Student: The target is a response regulator from Alphaproteobacteria, possibly one domain of it. The site covers its last helix and tail, plus a neighbouring loop, strand and helix.

Target sequence: MTDVLSGRRILVVEDESLVAMLLETVLGDMGCDVVGPVSNIGDGLSAVAGEAALDAALLDVNVAGQEVFPIAEALQARGVPFVFSTGYGESGLPEHWRGHPTVQKPFTDTAIRDALMVAMDIRTA

Starting antibody Fv, numbered sequentially along each chain: VH: QVQLVQSGAEVKKPGASVKVSCKAFGYTSTIDLIHWVRQAPGQGLEWVGWIYLEQGWRRYAQKFQGRVTMTRDTSISTAYMELSRLRSDDTAVYYCAREDPLTPTNAFAYWGQGTMVTVSS VL: DIQMTQSPSSVSASVGDRVTIACQASQSISSRLNWYQQRPGKAPQLLIYKASSLQSGVPSRFSGSGSGTDFTLTINSLQPEDFATYYCQQDKGVTRTFGGGTKLEIK

Here is the predicted structure of the unmutated complex.
Amino acid sequence: MTDVLSGRRILVVEDESLVAMLLETVLGDMGCDVVGPVSNIGDGLSAVAGEAALDAALLDVNVAGQEVFPIAEALQARGVPFVFSTGYGESGLPEHWRGHPTVQKPFTDTAIRDALMVAMDIRTA
Amino acid sequence: QVQLVQSGAEVKKPGASVKVSCKAFGYTSTIDLIHWVRQAPGQGLEWVGWIYLEQGWRRYAQKFQGRVTMTRDTSISTAYMELSRLRSDDTAVYYCAREDPLTPTNAFAYWGQGTMVTVSS
Amino acid sequence: DIQMTQSPSSVSASVGDRVTIACQASQSISSRLNWYQQRPGKAPQLLIYKASSLQSGVPSRFSGSGSGTDFTLTINSLQPEDFATYYCQQDKGVTRTFGGGTKLEIK
Repeated sequence: MTDVLSGRRILVVEDESLVAMLLETVLGDMGCDVVGPVSNIGDGLSAVAGEAALDAALLDVNVAGQEVFPIAEALQARGVPFVFSTGYGESGLPEHWRGHPTVQKPFTDTAIRDALMVAMDIRTA
Repeated sequence: QVQLVQSGAEVKKPGASVKVSCKAFGYTSTIDLIHWVRQAPGQGLEWVGWIYLEQGWRRYAQKFQGRVTMTRDTSISTAYMELSRLRSDDTAVYYCAREDPLTPTNAFAYWGQGTMVTVSS
Repeated sequence: DIQMTQSPSSVSASVGDRVTIACQASQSISSRLNWYQQRPGKAPQLLIYKASSLQSGVPSRFSGSGSGTDFTLTINSLQPEDFATYYCQQDKGVTRTFGGGTKLEIK
């Protein structure tokens, strides 16, 4: 079965190596190409500036003790859709980011797929 | 089949708020975006935003940021749009709309009947 | 935001005429363009999606064409029920934008 996300290039910003490996496995099983994972804000910003083809991003809200929102703003400015990853759900986001597609840890494959589909505005046929 | 049924007409004073409901019937897909579109008398269609019923994710048109709030109640398959600090130029018919859940294309295949909101002093 | 410019704003025509309505996007939207018909006092109804695909139940006298920034809706051999207002709408971005509408009136 071909996944609707097959061939999409997804930036992953995650500083916990086991979570990053899980995300690579889940996205890889969907046929996605993972950009990164990157484990800090500076590398994330460099990836957003430097990658010619990004279809979406999955952003852990806290990365190496810093909040991910500068990367979110860079992605938004570039028109690249993204999904937040958080342990606290929407209530853990600043007010102006609430309502944005978000996946709560621990992940399921379905939650990641649905959030990316909504963020990317993609539908199955 | 798929049907969207909206709450009844509202008359409000400037400065008040209004909350319009849209109840979904029939097939629902896993991706259940309900869009809101308004139309002032004699004017064109204007997109207000969307809400994802299952998770409550939402996006608003820039013009409405800060004045619109979209919520939902998944137990009764209902989306809500609340518009605050009403002005006379908010007088419009407010529609909800969604794509066809069986052949999803992002186009608005189903529309509610519309809710007239009148703002007058 | 992607702006949609629709022309003409109104057109007068007779039953049997052929009418073409234009819609232009401020940036490329590929084929992510939909057309709606709205009769007075009614909700809009989807006519065409993905620029050229007819929605189920729509008569074949309606057709859409275009990609990128320039799109057209054509109605061949107008019928009395076709006198309505027509809107284009982009769905490329995360937001949606409608054209200003074209009112088709009986001459």

Tutor: The structures here are computed, so every effect on binding is a prediction, not a measurement.

Student: Heavy-chain L33 only grazes target V118 and R123. What would you anticipate from L to V at position 33?

Tutor: A predicted decline, with no reliable pose. Leucine's extra reach may help fill the interface or support nearby loops.

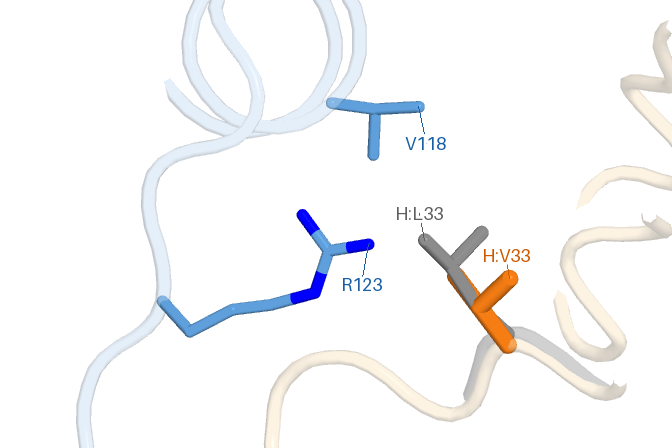
Heavy-chain L to V at position 33, with the old side chain gray, the new one orange, and target V118 and R123 blue. These views use one predicted model apiece and draw its polar contacts as dashes; a bond that most other predictions lack is treated as absent in the text.

Student: Heavy-chain R58 forms a salt bridge with target E90 and rests against target G99, their backbones hydrogen bonded. True or false: R to H at position 58 weakens binding.

Tutor: True, it is predicted to weaken, and the pose is uncertain. Histidine is shorter and mostly neutral, so it probably cannot keep the salt bridge.

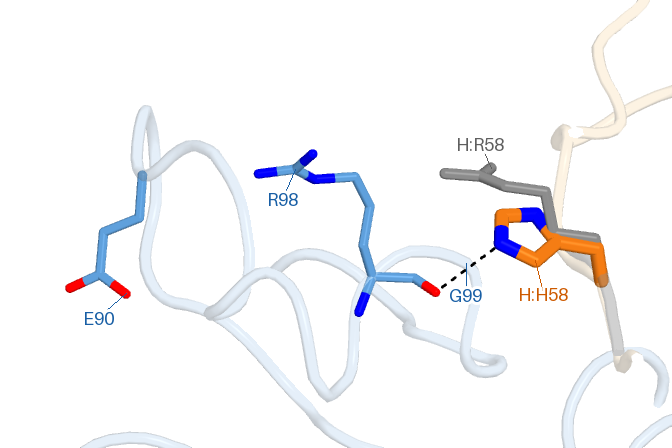
Heavy-chain R to H at position 58, with target E90, R98 and G99.

Student: Heavy-chain W57 lies against target H100, P101, T102, A115 and V118. Is W to F at position 57 an improvement?

Tutor: No, a predicted regression, without a dependable pose. Phenylalanine is still aromatic, but one ring likely cannot span this patch from loop to helix.

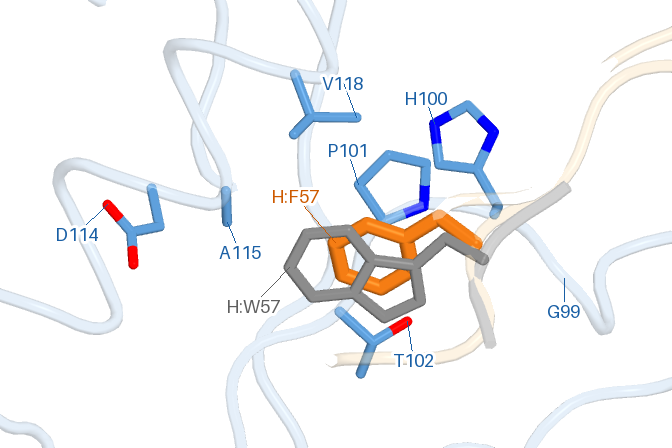
Heavy-chain W to F at position 57, overlaid on the earlier pose, with target H100, P101, T102, A115 and V118.

Student: Heavy-chain E99 touches target R123 and forms a salt bridge with it. Assume E to T at position 99 comes with heavy-chain W to L at position 57, on that same loop-to-helix patch. Is binding predicted to drop?

Tutor: Yes, it is, and no clear pose emerges. Losing either the broad ring or the charge could be responsible; this variant cannot separate them.

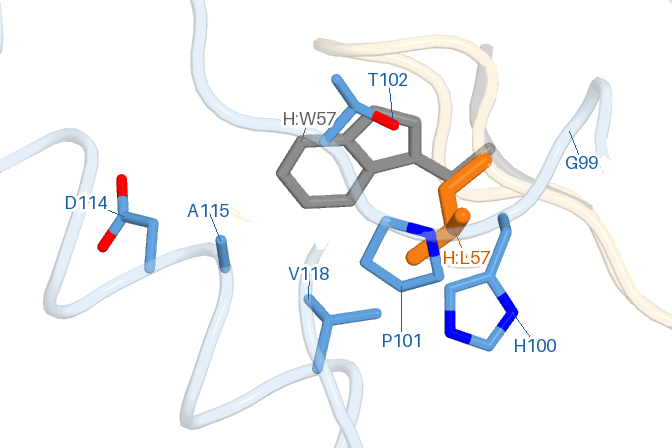
Heavy-chain W to L at position 57, overlaid on the earlier pose, with target H100, P101, T102, A115 and V118.

Student: Heavy-chain I31 sits against target D114, V118 and R123. Would I to E at position 31 disrupt binding?

Tutor: Yes, modelled binding suffers, and the placement is unclear. Glutamate might pair with target R123, but it probably sacrifices nonpolar contact with V118 and repels D114.

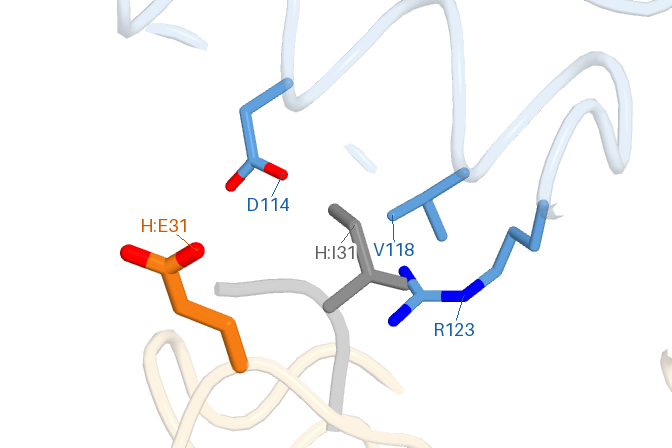
Heavy-chain I to E at position 31, with target D114, V118 and R123.

Student: What would you expect from replacing that same isoleucine, I to Y at position 31, alongside heavy-chain G to N at position 56? The glycine has no consistent target contact.

Tutor: A decline in predicted binding, with no trustworthy pose. Tyrosine may be too bulky, or the loop may need glycine's flexibility; neither change is isolated.

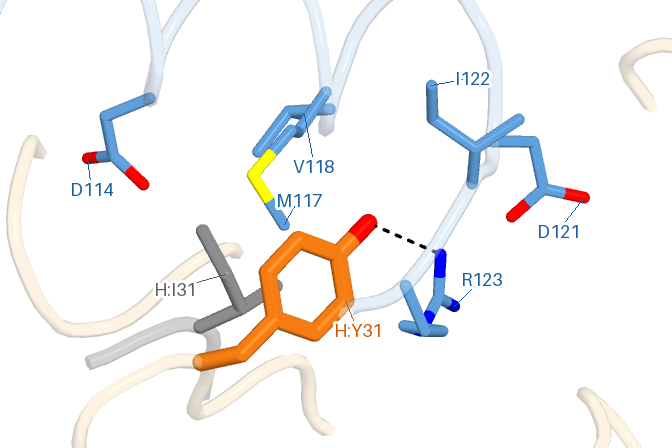
Heavy-chain I to Y at position 31, with target D114, M117, V118 and R123.

Student: True or false: heavy-chain E to K at position 99, replacing the salt-bridge partner of target R123, makes a weaker binder.

Tutor: True, by prediction. The pose is unresolved, but lysine would likely turn attraction to that arginine into repulsion. The starting design remains the best design so far.

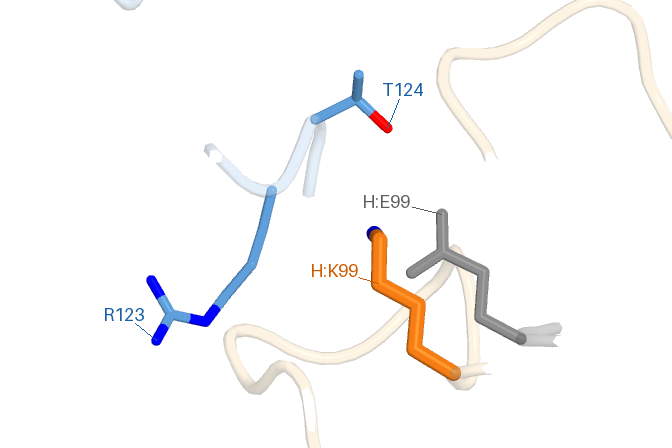
Heavy-chain E to K at position 99, with target R123 and T124.

Student: Light-chain V94 just brushes target A119. Does V to N at position 94 improve binding?

Tutor: Yes, a large predicted improvement, making this the best design so far. Asparagine hydrogen bonds to the backbone of target V118 and A119. Helix ends expose backbone groups, which plausibly suit its amide better than valine's methyls.

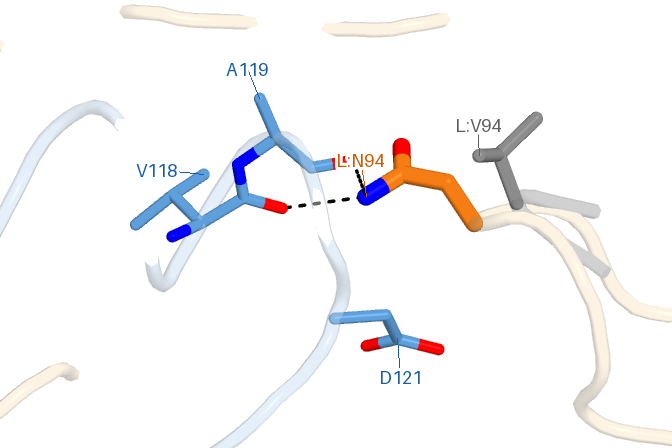
Light-chain V to N at position 94, with target V118, A119 and D121.

Student: Assume we replace that backbone-bonding asparagine, with light-chain N to Y at position 94. Is binding predicted to drop?

Tutor: Yes, so asparagine stays. Tyrosine leans on target P81 and A119 and keeps the bond to the A119 backbone, but loses the one to V118. The added packing apparently does not repay the cost of fitting a large ring here.

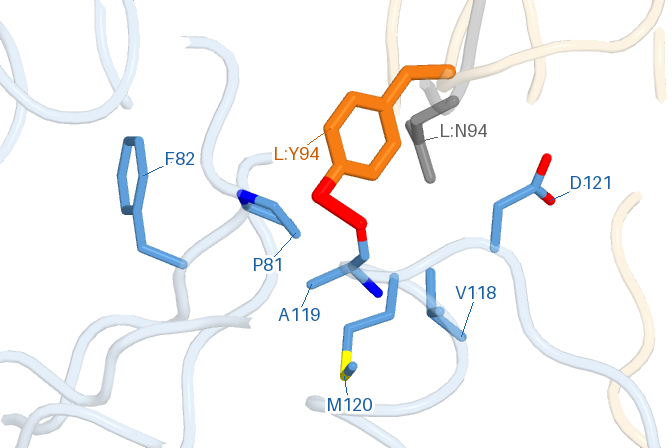
Light-chain N to Y at position 94, with target P81, V118 and A119.

Student: Heavy-chain W57 still covers target H100, P101, T102, A115 and V118. Would W to E at position 57 disrupt binding?

Tutor: Yes, severely in the prediction, leaving no credible pose. A small charged side chain probably suits this partly nonpolar patch poorly, as burying charge is costly.

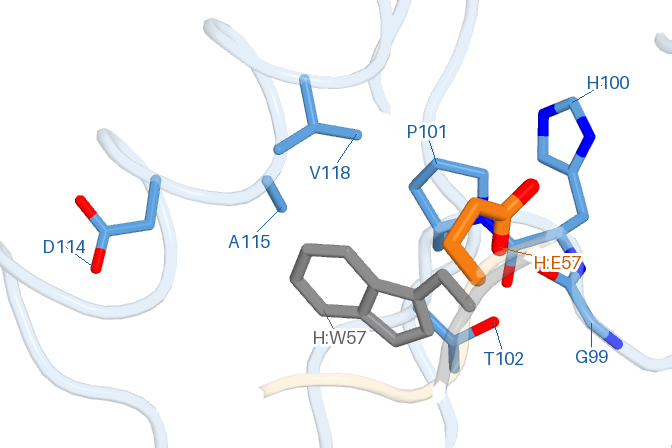
Heavy-chain W to E at position 57, overlaid on the earlier pose, with target H100, P101, T102, A115 and V118.

Student: Heavy-chain P104 rests on target R123 and A125. What do you anticipate from P to G at position 104?

Tutor: A predicted improvement, and it joins the best design so far. Glycine only skims target R123 and T124, but heavy-chain N106 now packs against R123. A more flexible loop may settle better around the target's tail.

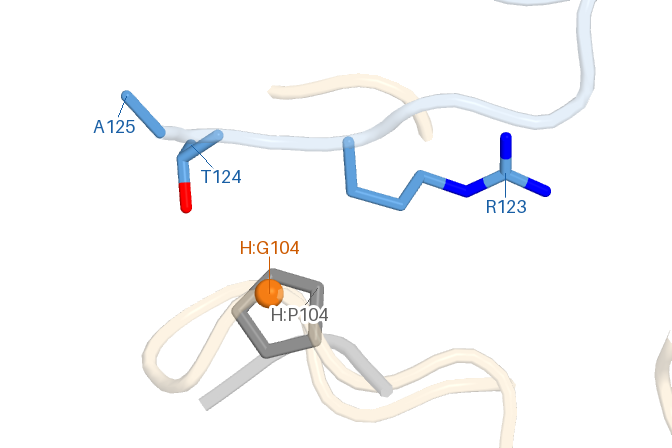
Heavy-chain P to G at position 104, with target R123, T124 and A125.

Student: Heavy-chain W57 now touches target H100, P101, D114, A115 and V118, and hydrogen bonds to the T102 backbone. True or false: W to E at position 57 weakens this design.

Tutor: True, predicted binding is far weaker, with no settled pose. Glutamate lacks tryptophan's broad surface and ring NH donor, and may also repel target D114.

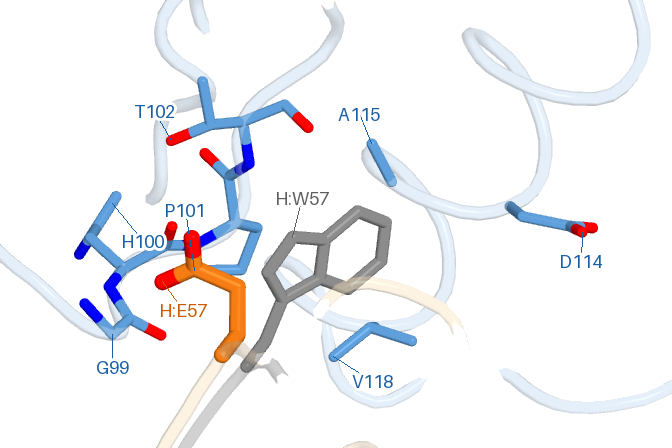
Heavy-chain W to E at position 57, overlaid on the earlier pose, with target H100, T102, D114 and V118.

Student: Light-chain R96 forms a salt bridge with target D121, though it lies near the like-charged target R123. Heavy-chain G56 still has no lasting contact. Is light-chain R to G at position 96, with heavy-chain G to L at position 56, an improvement?

Tutor: No, a large predicted regression, and the binder cannot be placed reliably. Losing the salt bridge may outweigh any relief from repulsion, or leucine may strain its loop.

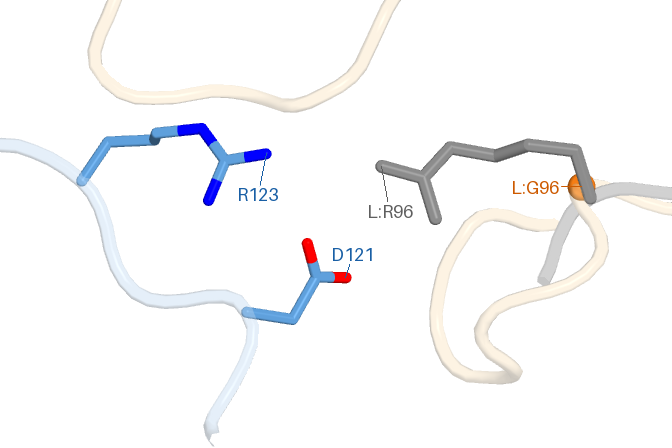
Light-chain R to G at position 96, overlaid on the earlier pose, with target D121 and R123.

Student: Assume heavy-chain R to N at position 58, where arginine holds target E90 and G99. Is binding expected to fall?

Tutor: Yes, it is predicted to fall, so arginine stays. The pose shifts, and asparagine merely grazes target T25. Heavy-chain W57 loses its contact with target D114, and heavy-chain N106 its contact with target R123. The long, charged arginine probably helps orient the whole binder.

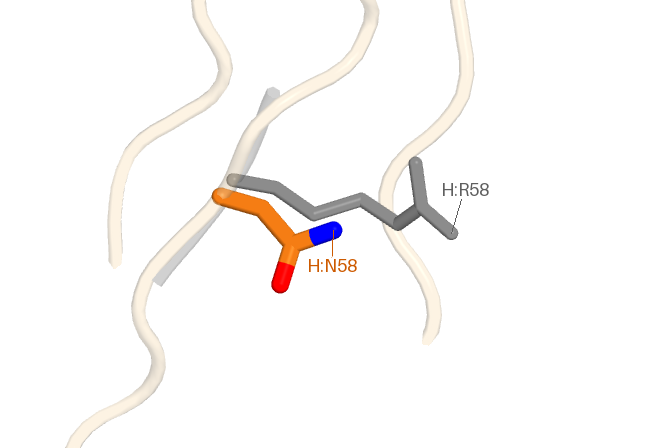
Heavy-chain R to N at position 58, with the old binder overlaid on the new pose and no target residue near enough to draw.

Student: Heavy-chain P101 makes no stable target contact, and light-chain N94 now hydrogen bonds only to the backbone of target V118. Would heavy-chain P to G at position 101, with light-chain N to P at position 94, disrupt binding?

Tutor: No, predicted binding is greatly enhanced, and both changes are kept. The glycine lightly touches target T124 and A125, and the new proline brushes target D121. The hydrogen bond to V118 disappears, as does a salt bridge between light-chain R32 and target D121, so the contacts don't explain the gain. Loop shape may matter, but neither change can take the credit alone.

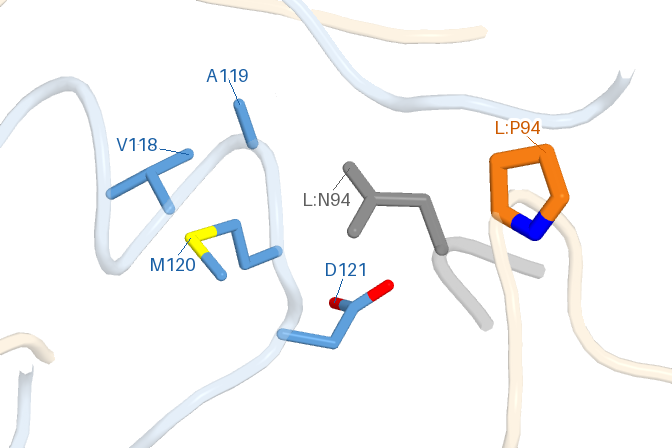
Light-chain N to P at position 94, with target V118, A119, M120 and D121.

Student: Which design is best overall?

Tutor: That last variant, predicted to bind far better than the start, with a confidently modelled interface. Relative to the start, it carries heavy-chain P to G at positions 101 and 104, and light-chain V to P at position 94.

Its sequence: VH: QVQLVQSGAEVKKPGASVKVSCKAFGYTSTIDLIHWVRQAPGQGLEWVGWIYLEQGWRRYAQKFQGRVTMTRDTSISTAYMELSRLRSDDTAVYYCAREDGLTGTNAFAYWGQGTMVTVSS VL: DIQMTQSPSSVSASVGDRVTIACQASQSISSRLNWYQQRPGKAPQLLIYKASSLQSGVPSRFSGSGSGTDFTLTINSLQPEDFATYYCQQDKGPTRTFGGGTKLEIK

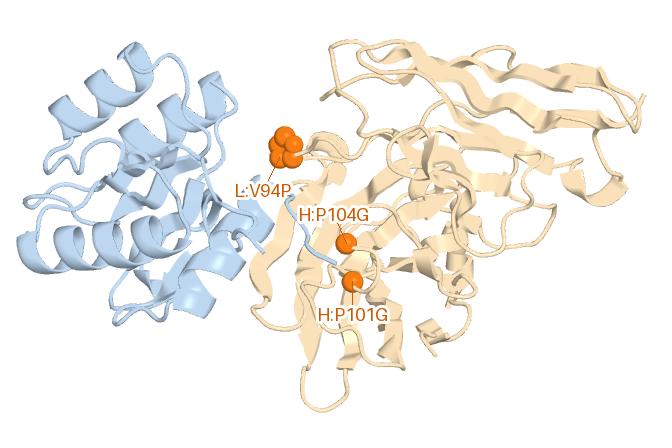
The whole final complex, with the target pale blue, the binder pale orange, and side chains that differ from the start as orange spheres.

Student: So what does this target want from a binder?

Tutor: The predictions favor nonpolar and aromatic packing around target V118, from heavy-chain I31, W50, Y52 and W57, with W57 also reaching the neighbouring loop and strand. They favor three charge pairs around that core: heavy-chain R58 with target E90, heavy-chain E99 with target R123, and light-chain R96 with target D121. Heavy-chain L33 and N106 also pack against target R123, while light-chain R32 hydrogen bonds to the backbone of target D121.

Near the target's tail, they favor glycine at heavy-chain 104, and glycine at heavy-chain 101 together with proline at light-chain 94. Without that pair, asparagine at 94 fares better than valine or tyrosine. They disfavor shortening heavy-chain L33, shrinking W57, putting an acid at heavy-chain 31 or 57, removing the charge of R58, or reversing that of E99.